# Mutating an antibody Fv against a bacterial DUF1330 protein

The target is a bacterial DUF1330 domain-containing protein: MPKGYIVAMYREVKDPKRLAAYAELAGQAIKEAGAKILVRGGRVKALESAVEERTVILEFPSFDAALEYFEGPSYQKALAALGEGAVVRELRAVEGVD

The starting Fv, numbered sequentially along each chain: VH: QVQLQESGPGLVKPSETLSLTCTVSGGSVGSEDYLWGWIRQPPGKGLEWIGSILGSDIPLYNPSLKSRVTISVDTSKNQFSLKMNSMTAADTAVYYCARMEVGYYPDRPWDFYVIFAYWGQGTLVTVSS VL: QSALTQPPSVSGAPGQRVAISCTGSSANVLANNAVHWYQQLPRTAPKLLIYGNDKRPSGVPDRFSGSQSGTSASLVITGLQPEDEADYFCQSYDEFGSAQVFGTGTKVTVL

A model of the two together, with the target as the first chain:
């Protein structure tokens, strides 16, 4: 069964303190979902047309597991703590290859 | 110069709820610039983070204690509080409040860490019948 | 099985150098997370000593220094003085436990 991934590419962080609180709550939701953190805030080098900003990549047992995490109450609590306008980011779930 | 002072009962009976308050001076507890935390230390032992709160409304709890902990803020009194249900003898400890701060990495400024920058004096809570 | 392990004690004579290690377990390794250090004098609250691996807050003497490499961090005290006799704790974020964690603590004795 192919793995699922959530990829977050940040473009701007407007409220770093809310992001920090969100990240701790999201970390707890990640653990509950059995997800693996592959990338979380490491160094970034823009190679082509990219913004040098925070990147997060999570691995899940399946694509559906990634969607369940996003829709789940623990992650939604984290998202509420982040609030509107704290960040500008592109967030997507994507299926991997076997 | 922020100062923090814990207050509350020194003795709690088993199964009862602990309620502690931290009074903050030299700063605003409602400021979203800081997190406000609770830490405990059993006599002669190490430190355990209990939880924290950002500004007045975003609590963060240690997963090992989450089911019995509530942290809240009273901005009118410039205080934040800890409630811990179902106390047992294993919960006997010195309880500290602290102002927590976010730091950043020079080579990746979008990543962060959290420190316990200023501590209260601590208050001993004994759980005994 | 603490996420951060420290030696229980270290000792040195006045003027000497002591080092305190803080080691993440392989199951609870805190990759890419900074390590911070606290000094706790007898019967007092902890006090921030080193943050961000190697930075000193204002008022902390330069004989205290920190470093981090891989899953291990070190606090070094040079020119050891009698007032340095205390317990020392490391602290970091445990990504696997999703919690702020403190090390097991090290008692420094000045001979």
């Amino acid at each position: 069964m192919p793995k699922g991934y959530i990829v977050a590419m940040y473009r701007e962080v407007k409220d770093p303190k809310r992001l920090a609180a969100y990240a701790e709550l999201a970390g707890q939701a990640i653990k509950e979902a059995g997800a693996k953190i592959l990338v979380r805030g490491g160094r970034v080098k823009a190679l082509e047309s990219a913004v040098e900003e925070r990147t997060v990549i999570l691995e899940f047992p399946s694509f559906d597991a990634a969607l369940e995490y996003f829709e789940g109450p623990s992650y939604q609590k984290a998202l509420a703590a982040l609030g509107e306008g704290a960040v500008v980011r592109e967030l997507r779930a994507v299926e991997g290859v076997d | 110069q922020v100062q923090l002072q814990e207050s509350g009962p020194g003795l709690v009976k088993p199964s009862e709820t602990l309620s502690l308050t931290c009074t903050v001076s030299g700063g605003s507890v409602g400021s979203e610039d800081y997190l406000w935390g609770w830490i405990r230390q059993p006599p002669g032992k190490g430190l355990e983070w209990i939880g924290s709160i950002l500004g007045s409304d975003i609590p963060l709890y240690n997963p090992s204690l989450k089911s019995r902990v509530t942290i809240s803020v009273d901005t009118s009194k410039n205080q934040f509080s800890l409630k811990m249900n179902s106390m047992t003898a294993a919960d006997t400890a010195v309880y500290y409040c602290a102002r927590m701060e976010v730091g950043y990495y020079p080579d990746r400024p979008w990543d962060f860490y959290v420190i316990f920058a200023y501590w209260g004096q601590g208050t001993l809570v004994t759980v005994s019948s | 099985q603490s996420a951060l392990t420290q030696p229980p004690s270290v000792s040195g004579a006045p003027g000497q150098r002591v080092a305190i290690s803080c080691t993440g377990s392989s199951a609870n390794v805190l990759a890419n997370n900074a390590v911070h250090w606290y000094q706790q004098l007898p019967r007092t609250a902890p006090k921030l000593l080193i943050y961000g691996n190697d930075k000193r807050p204002s008022g902390v003497p330069d004989r205290f220094s920190g470093s981090q490499s891989g899953t291990s961090a070190s606090l070094v005290i040079t020119g050891l003085q009698p007032e340095d006799e205390a317990d020392y704790f490391c602290q970091s974020y445990d990504e696997f436990g999703s919690a702020q964690v403190f090390g097991t603590g090290t008692k420094v004795t000045v001979l």

All structures and binding outcomes here are computed predictions, not measurements.

## Candidate 1: VL p.Asn33Asp

After VL p.Asn33Asp, the binder is predicted to hold the target about as tightly as the starting design, which remains the incumbent. Neither side chain at this CDR-L1 position makes a stable target contact, so the added charge has no evident partner. Elsewhere, the salt bridge from VH Lys66 to target Glu32 disappears without apparent net cost.

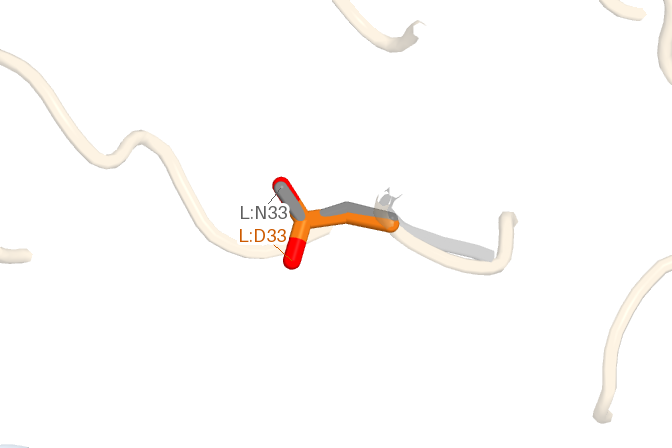
VL p.Asn33Asp, with the old side chain gray and the new one orange; target residues, otherwise blue, are too distant to draw. These views use one predicted model apiece and draw its polar contacts as dashes; the text follows the consensus of the predictions, so the two can differ.

## Candidate 2: VH p.Phe112Tyr

When VH p.Phe112Tyr is introduced into the incumbent, predicted binding declines. In CDR-H3, Phe112 rests against target Leu19, Ala20, Ala23 and Arg54, whereas tyrosine keeps only the alanines. Its hydroxyl may fit poorly against this largely nonpolar patch. Phenylalanine stays.

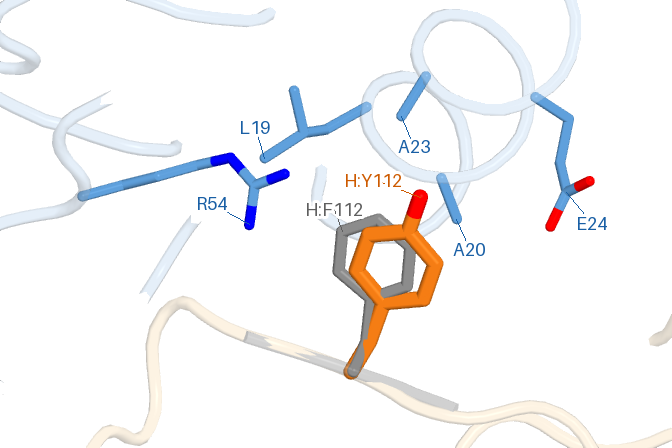
VH p.Phe112Tyr with target Leu19, Ala20, Ala23, Glu24 and Arg54.

## Candidate 3: VL p.Gly97Trp

VL p.Gly97Trp leaves modelled binding flat against the incumbent. Glycine at this CDR-L3 position only grazes target Lys31, and tryptophan does no more despite its bulk. The mutation is dropped.

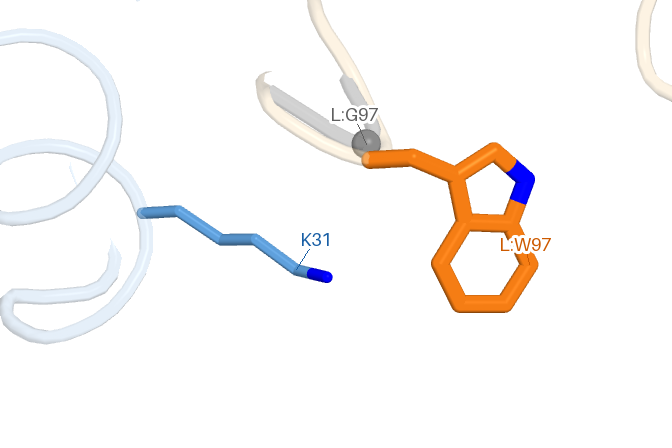
VL p.Gly97Trp beside target Lys31.

## Candidate 4: VH p.Leu35Tyr / VL p.Phe96Tyr

Applied together, VH p.Leu35Tyr / VL p.Phe96Tyr are predicted to benefit binding. In CDR-H1, Leu35 has no lasting target contact, but Tyr35 hydrogen-bonds to the backbone of target Lys17 and Ala21 and lies against Ala21. In CDR-L3, Tyr96 keeps the backbone hydrogen bond that phenylalanine makes to target Lys31.

The longer reach and hydroxyl of VH Tyr35 offer a plausible explanation, but neither mutation is tested alone, so the credit belongs to the pair. Both enter the incumbent.

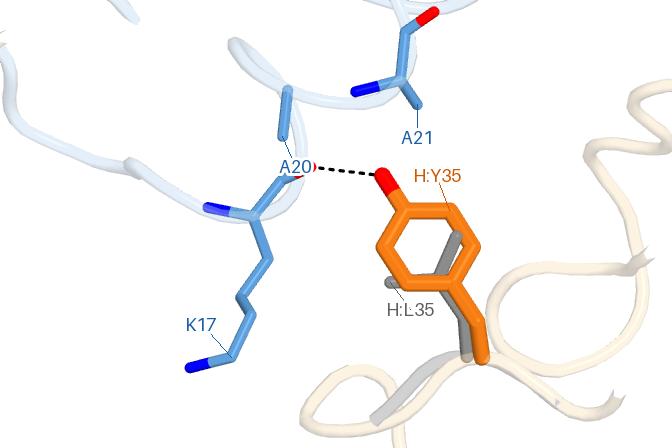
VH p.Leu35Tyr with target Lys17, Ala20 and Ala21.

## Candidate 5: VH p.Asp33Tyr

The VH p.Asp33Tyr variant's predicted affinity sinks below the incumbent's. Asp33 in CDR-H1 only brushes target Lys17. Tyrosine packs against that lysine, while VH Val102 loses its own contact with it. Removing a negative charge near lysine may cost more than the ring supplies, and aspartate stays.

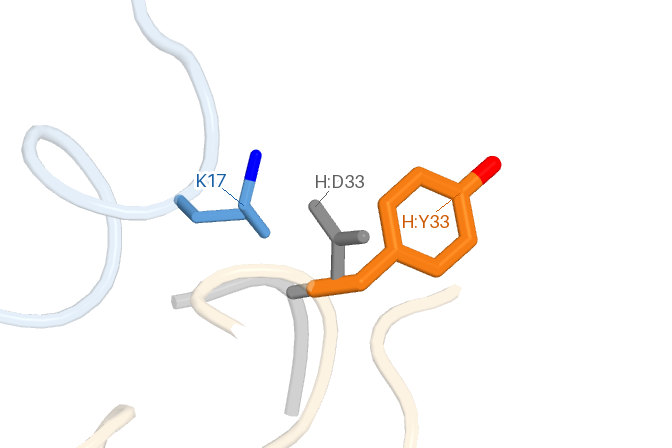
VH p.Asp33Tyr beside target Lys17.

## Candidate 6: VH p.Leu54Ile

After VH p.Leu54Ile, the binder is expected to hold on about as tightly as the incumbent. Leu54 in CDR-H2 lies against target Lys17 and Arg18, while isoleucine, branched closer to the backbone, meets Ala21 instead. VH Tyr35 loses its hydrogen bond to target Lys17, and VH Asp57 its salt bridge to target Arg18. The contacts do not explain why these losses are tolerated. Leucine is retained.

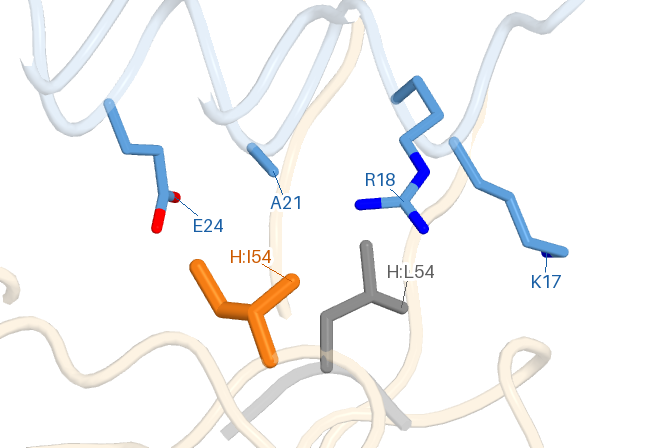
VH p.Leu54Ile with target Lys17, Arg18, Ala21 and Glu24.

## Candidate 7: VH p.Leu54Tyr

When VH p.Leu54Tyr is introduced, predicted binding improves. Tyrosine keeps the packing against target Lys17 and Arg18 and adds Ala21, suggesting that a broad ring covers this helical surface better than leucine or isoleucine. Target Gln28 also gains packing from VH Leu60 and a backbone hydrogen bond from VL Ser98, although the VH Asp57 salt bridge is lost. VH Tyr54 joins the incumbent.

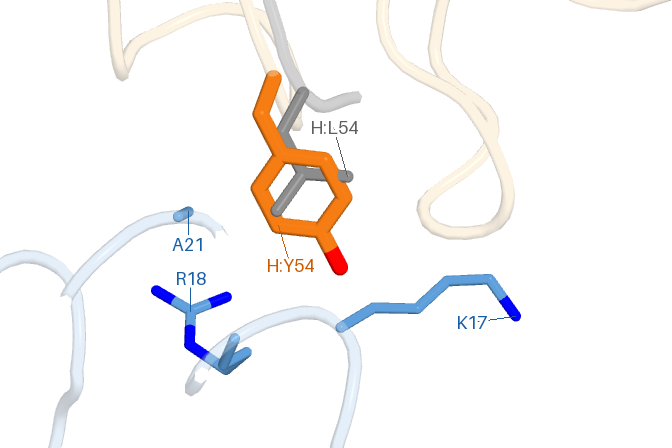
VH p.Leu54Tyr with target Lys17, Arg18 and Ala21.

## Candidate 8: VH p.Asp33Trp

VH p.Asp33Trp brings computed binding down relative to the incumbent. Tryptophan turns a glancing contact with target Lys17 into packing, while VH Leu60 loses target Gln28. Both aromatics tried here touch the lysine more yet fare worse, consistent with a preference for a small or acidic residue. Aspartate stays.

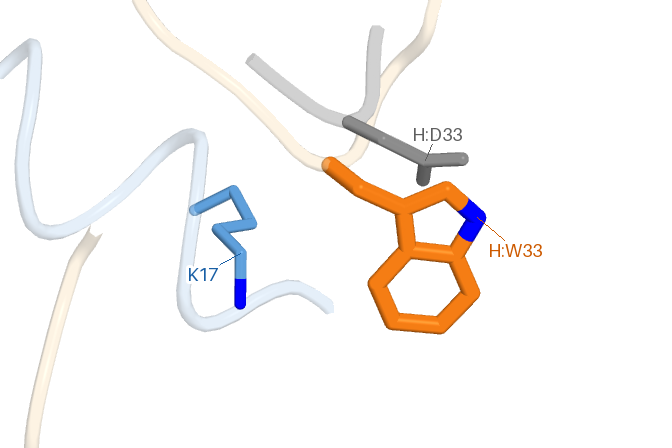
VH p.Asp33Trp beside target Lys17.

## Candidate 9: VH p.Tyr54Phe / p.Val102Thr

Applied to this binder, VH p.Tyr54Phe / p.Val102Thr is predicted to be detrimental. Phe54 still covers target Lys17, Arg18 and Ala21, and Thr102 in CDR-H3 meets target Ala20 as valine does. Elsewhere, VH Lys66 loses its salt bridge, while VL Asn33 gains a hydrogen bond to target Arg40.

Either removing the ring's hydroxyl or placing a polar group against alanine could be responsible, and this pairing cannot separate them. Neither mutation is kept.

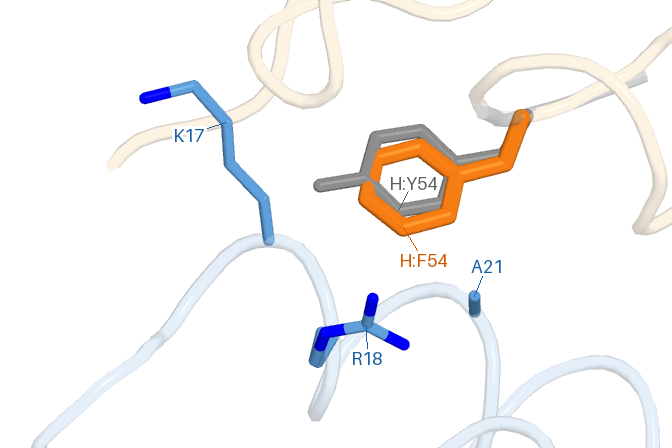
VH p.Tyr54Phe with target Lys17, Arg18 and Ala21.

## Candidate 10: VL p.Tyr93Phe

The VL p.Tyr93Phe variant's predicted affinity rises above the incumbent's. This CDR-L3 residue hardly meets the target: tyrosine skims Gly27 and Arg40, and phenylalanine skims Glu24.

The effect may be indirect, with loss of the hydroxyl letting the loop settle differently. VL Tyr96 now packs against target Gly27 and Ile30, and VH Leu60 picks up target Ala21 as VH Tyr54 releases it. VL Phe93 is carried forward.

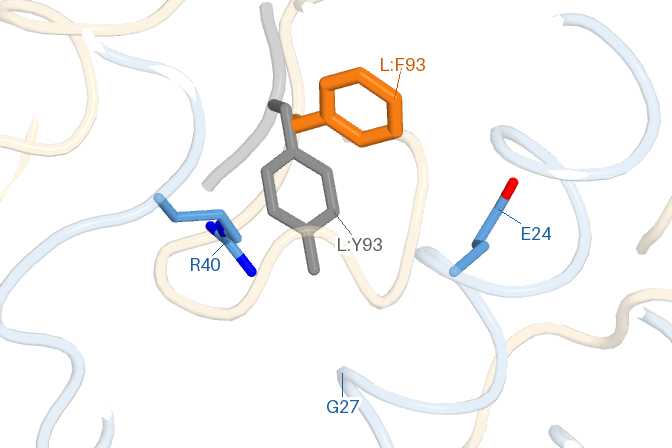
VL p.Tyr93Phe with target Glu24, Gly27 and Arg40.

## Candidate 11: VH p.Tyr54Phe / p.Phe112Trp

After VH p.Tyr54Phe / p.Phe112Trp, the modelled hold on the target is about as tight as the incumbent's. Trp112 keeps target Ala20 and Ala23, adds Leu19 and Arg54, and hydrogen-bonds to Glu24. Phe54 adds target Ala21, but VH Tyr35 loses its packing there and its bond to target Lys17.

Gains and losses may cancel. Since tryptophan is accommodated in this pair, size alone seems unlikely to explain the earlier VH Tyr112 result. The incumbent is unchanged.

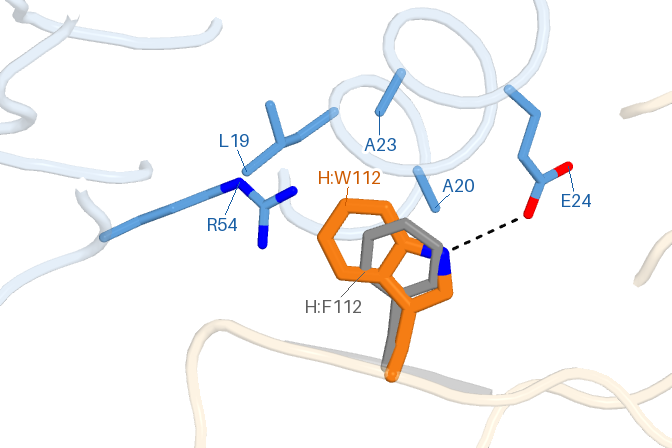
VH p.Phe112Trp with target Leu19, Ala20, Ala23, Glu24 and Arg54.

## Candidate 12: VH p.Trp110His

When VH p.Trp110His is introduced, predicted binding holds steady. Trp110 in CDR-H3 spreads across the target loops at Gly41 to Val44 and Glu52 to Arg54, with both packing and hydrogen bonds. Histidine instead lies against target Val13 and Pro16 and hydrogen-bonds to Glu53, while VH Pro109 takes up target Val44 and Glu53. This rearrangement may compensate for the smaller ring. Tryptophan is retained.

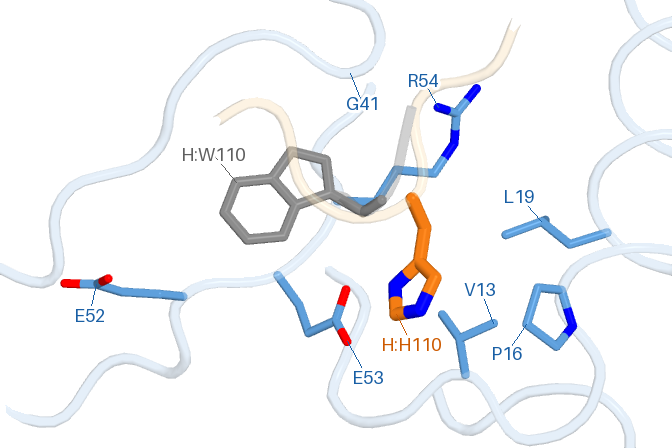
VH p.Trp110His with target Val13, Pro16, Leu19, Gly41 and Glu52 to Arg54.

## Candidate 13: VH p.Tyr104Pro

With VH p.Tyr104Pro, computed binding is flat against the incumbent. Either CDR-H3 residue rests on target Pro16, so that contact apparently needs no aromatic ring. VH Asp107 and Arg108 lose some packing, perhaps offset by gains at VH Tyr35 and Phe112. Proline is not adopted.

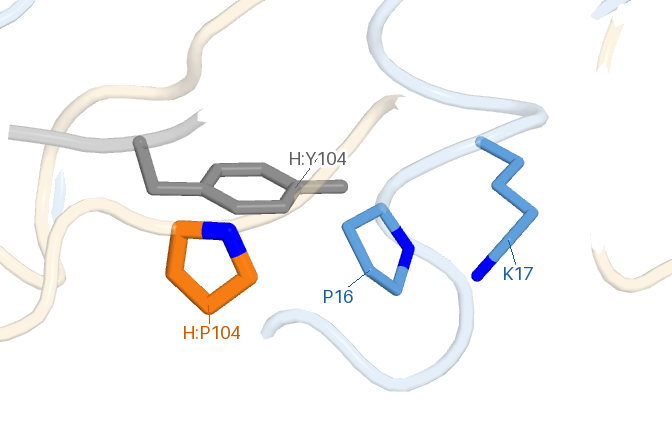
VH p.Tyr104Pro with target Pro16 and Lys17.

## Candidate 14: VH p.Glu32Tyr

Applied to the incumbent, VH p.Glu32Tyr is predicted to be neutral. The CDR-H1 glutamate sits near the similarly charged target Asp15. Tyrosine removes that pairing but only grazes target Lys17 and Arg18, and the outcome suggests that any repulsion is minor. Glutamate stays.

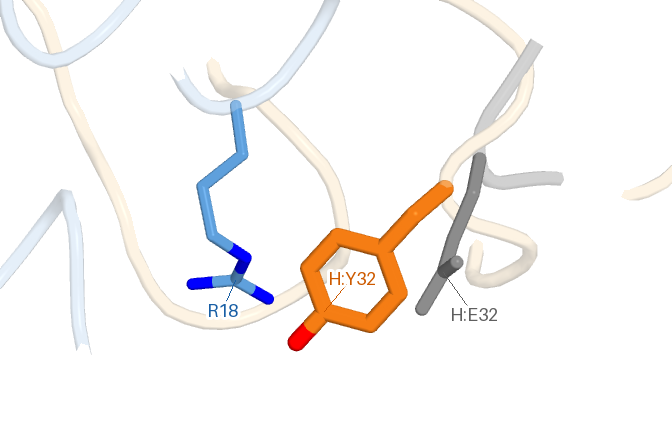
VH p.Glu32Tyr beside target Arg18.

## Candidate 15: VL p.Tyr96Gln

The VL p.Tyr96Gln variant's predicted affinity sinks far below the incumbent's. Tyr96 packs against target Gly27, Ile30 and Lys31 and makes a backbone hydrogen bond to Arg40. Glutamine keeps only a faint touch on Lys31, and VL Ser98 loses target Gly27.

A flexible polar chain probably cannot replace the ring's broad surface, even with a new salt bridge from VL Glu95 to target Arg40. The mutation is dropped.

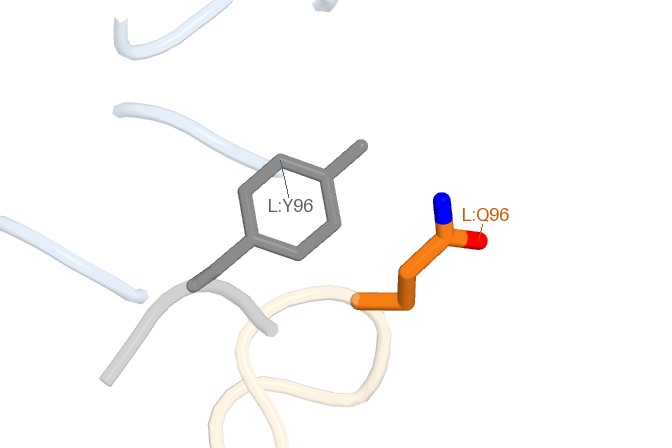
VL p.Tyr96Gln, with the old binder overlaid on the new pose and no target residue near enough to draw.

## Candidate 16: VL p.Tyr96His

After VL p.Tyr96His, the binder is predicted to hold the target far more loosely than the incumbent does. Like glutamine, histidine gives up tyrosine's packing and backbone hydrogen bond and merely brushes target Lys31. A smaller, more polar ring appears insufficient for the surface around target Gly27 and Ile30. Tyrosine stays.

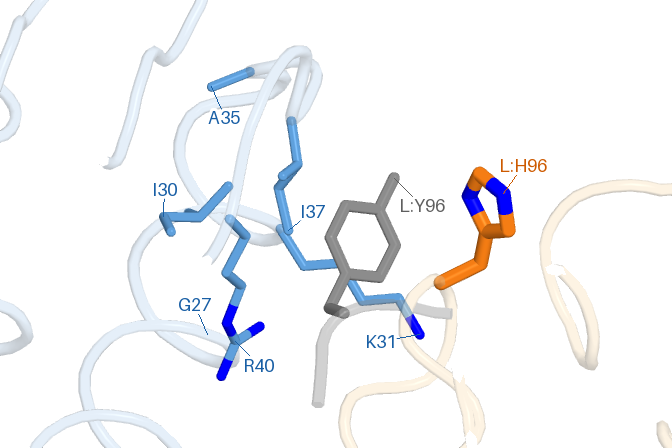
VL p.Tyr96His with target Gly27, Ile30, Lys31, Ala35, Ile37 and Arg40.

## The resulting design

The best design carries VH p.Leu35Tyr / p.Leu54Tyr and VL p.Tyr93Phe / p.Phe96Tyr. It is predicted to bind far better than the start, and its interface is modelled with confidence.

Its sequence: VH: QVQLQESGPGLVKPSETLSLTCTVSGGSVGSEDYYWGWIRQPPGKGLEWIGSIYGSDIPLYNPSLKSRVTISVDTSKNQFSLKMNSMTAADTAVYYCARMEVGYYPDRPWDFYVIFAYWGQGTLVTVSS VL: QSALTQPPSVSGAPGQRVAISCTGSSANVLANNAVHWYQQLPRTAPKLLIYGNDKRPSGVPDRFSGSQSGTSASLVITGLQPEDEADYFCQSFDEYGSAQVFGTGTKVTVL

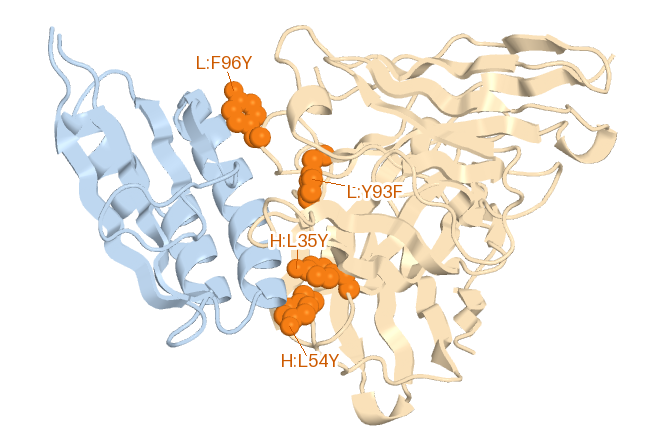
The whole complex, with the target pale blue, the binder pale orange and the side chains that differ from the start as orange spheres.

## What this target wants from a binder

The predictions favor aromatic side chains along the target's helical surface from Lys17 to Lys31. VL 96 is the most sensitive position tested, preferring tyrosine strongly to glutamine or histidine. Tyrosine also suits VH 54, over target Lys17 and Arg18, and VH Tyr35 reaches the target backbone, though its benefit is seen only together with VL Tyr96. Phenylalanine is favored over tyrosine at VH 112, against target Ala20 and Ala23, and at VL 93, probably indirectly.

CDR-H3 covers the neighboring target loops through Trp110 and a salt bridge from Asp111 to target Arg54. Histidine is tolerated at VH 110, so extensive contact need not make a residue irreplaceable.

The predictions argue against bulky aromatics in place of VH Asp33, tyrosine at VH 112, smaller polar residues at VL 96, and VH Phe54 combined with Thr102. The mutations tried at the marginal positions VL 33, VL 97 and VH 32 bring no predicted gain.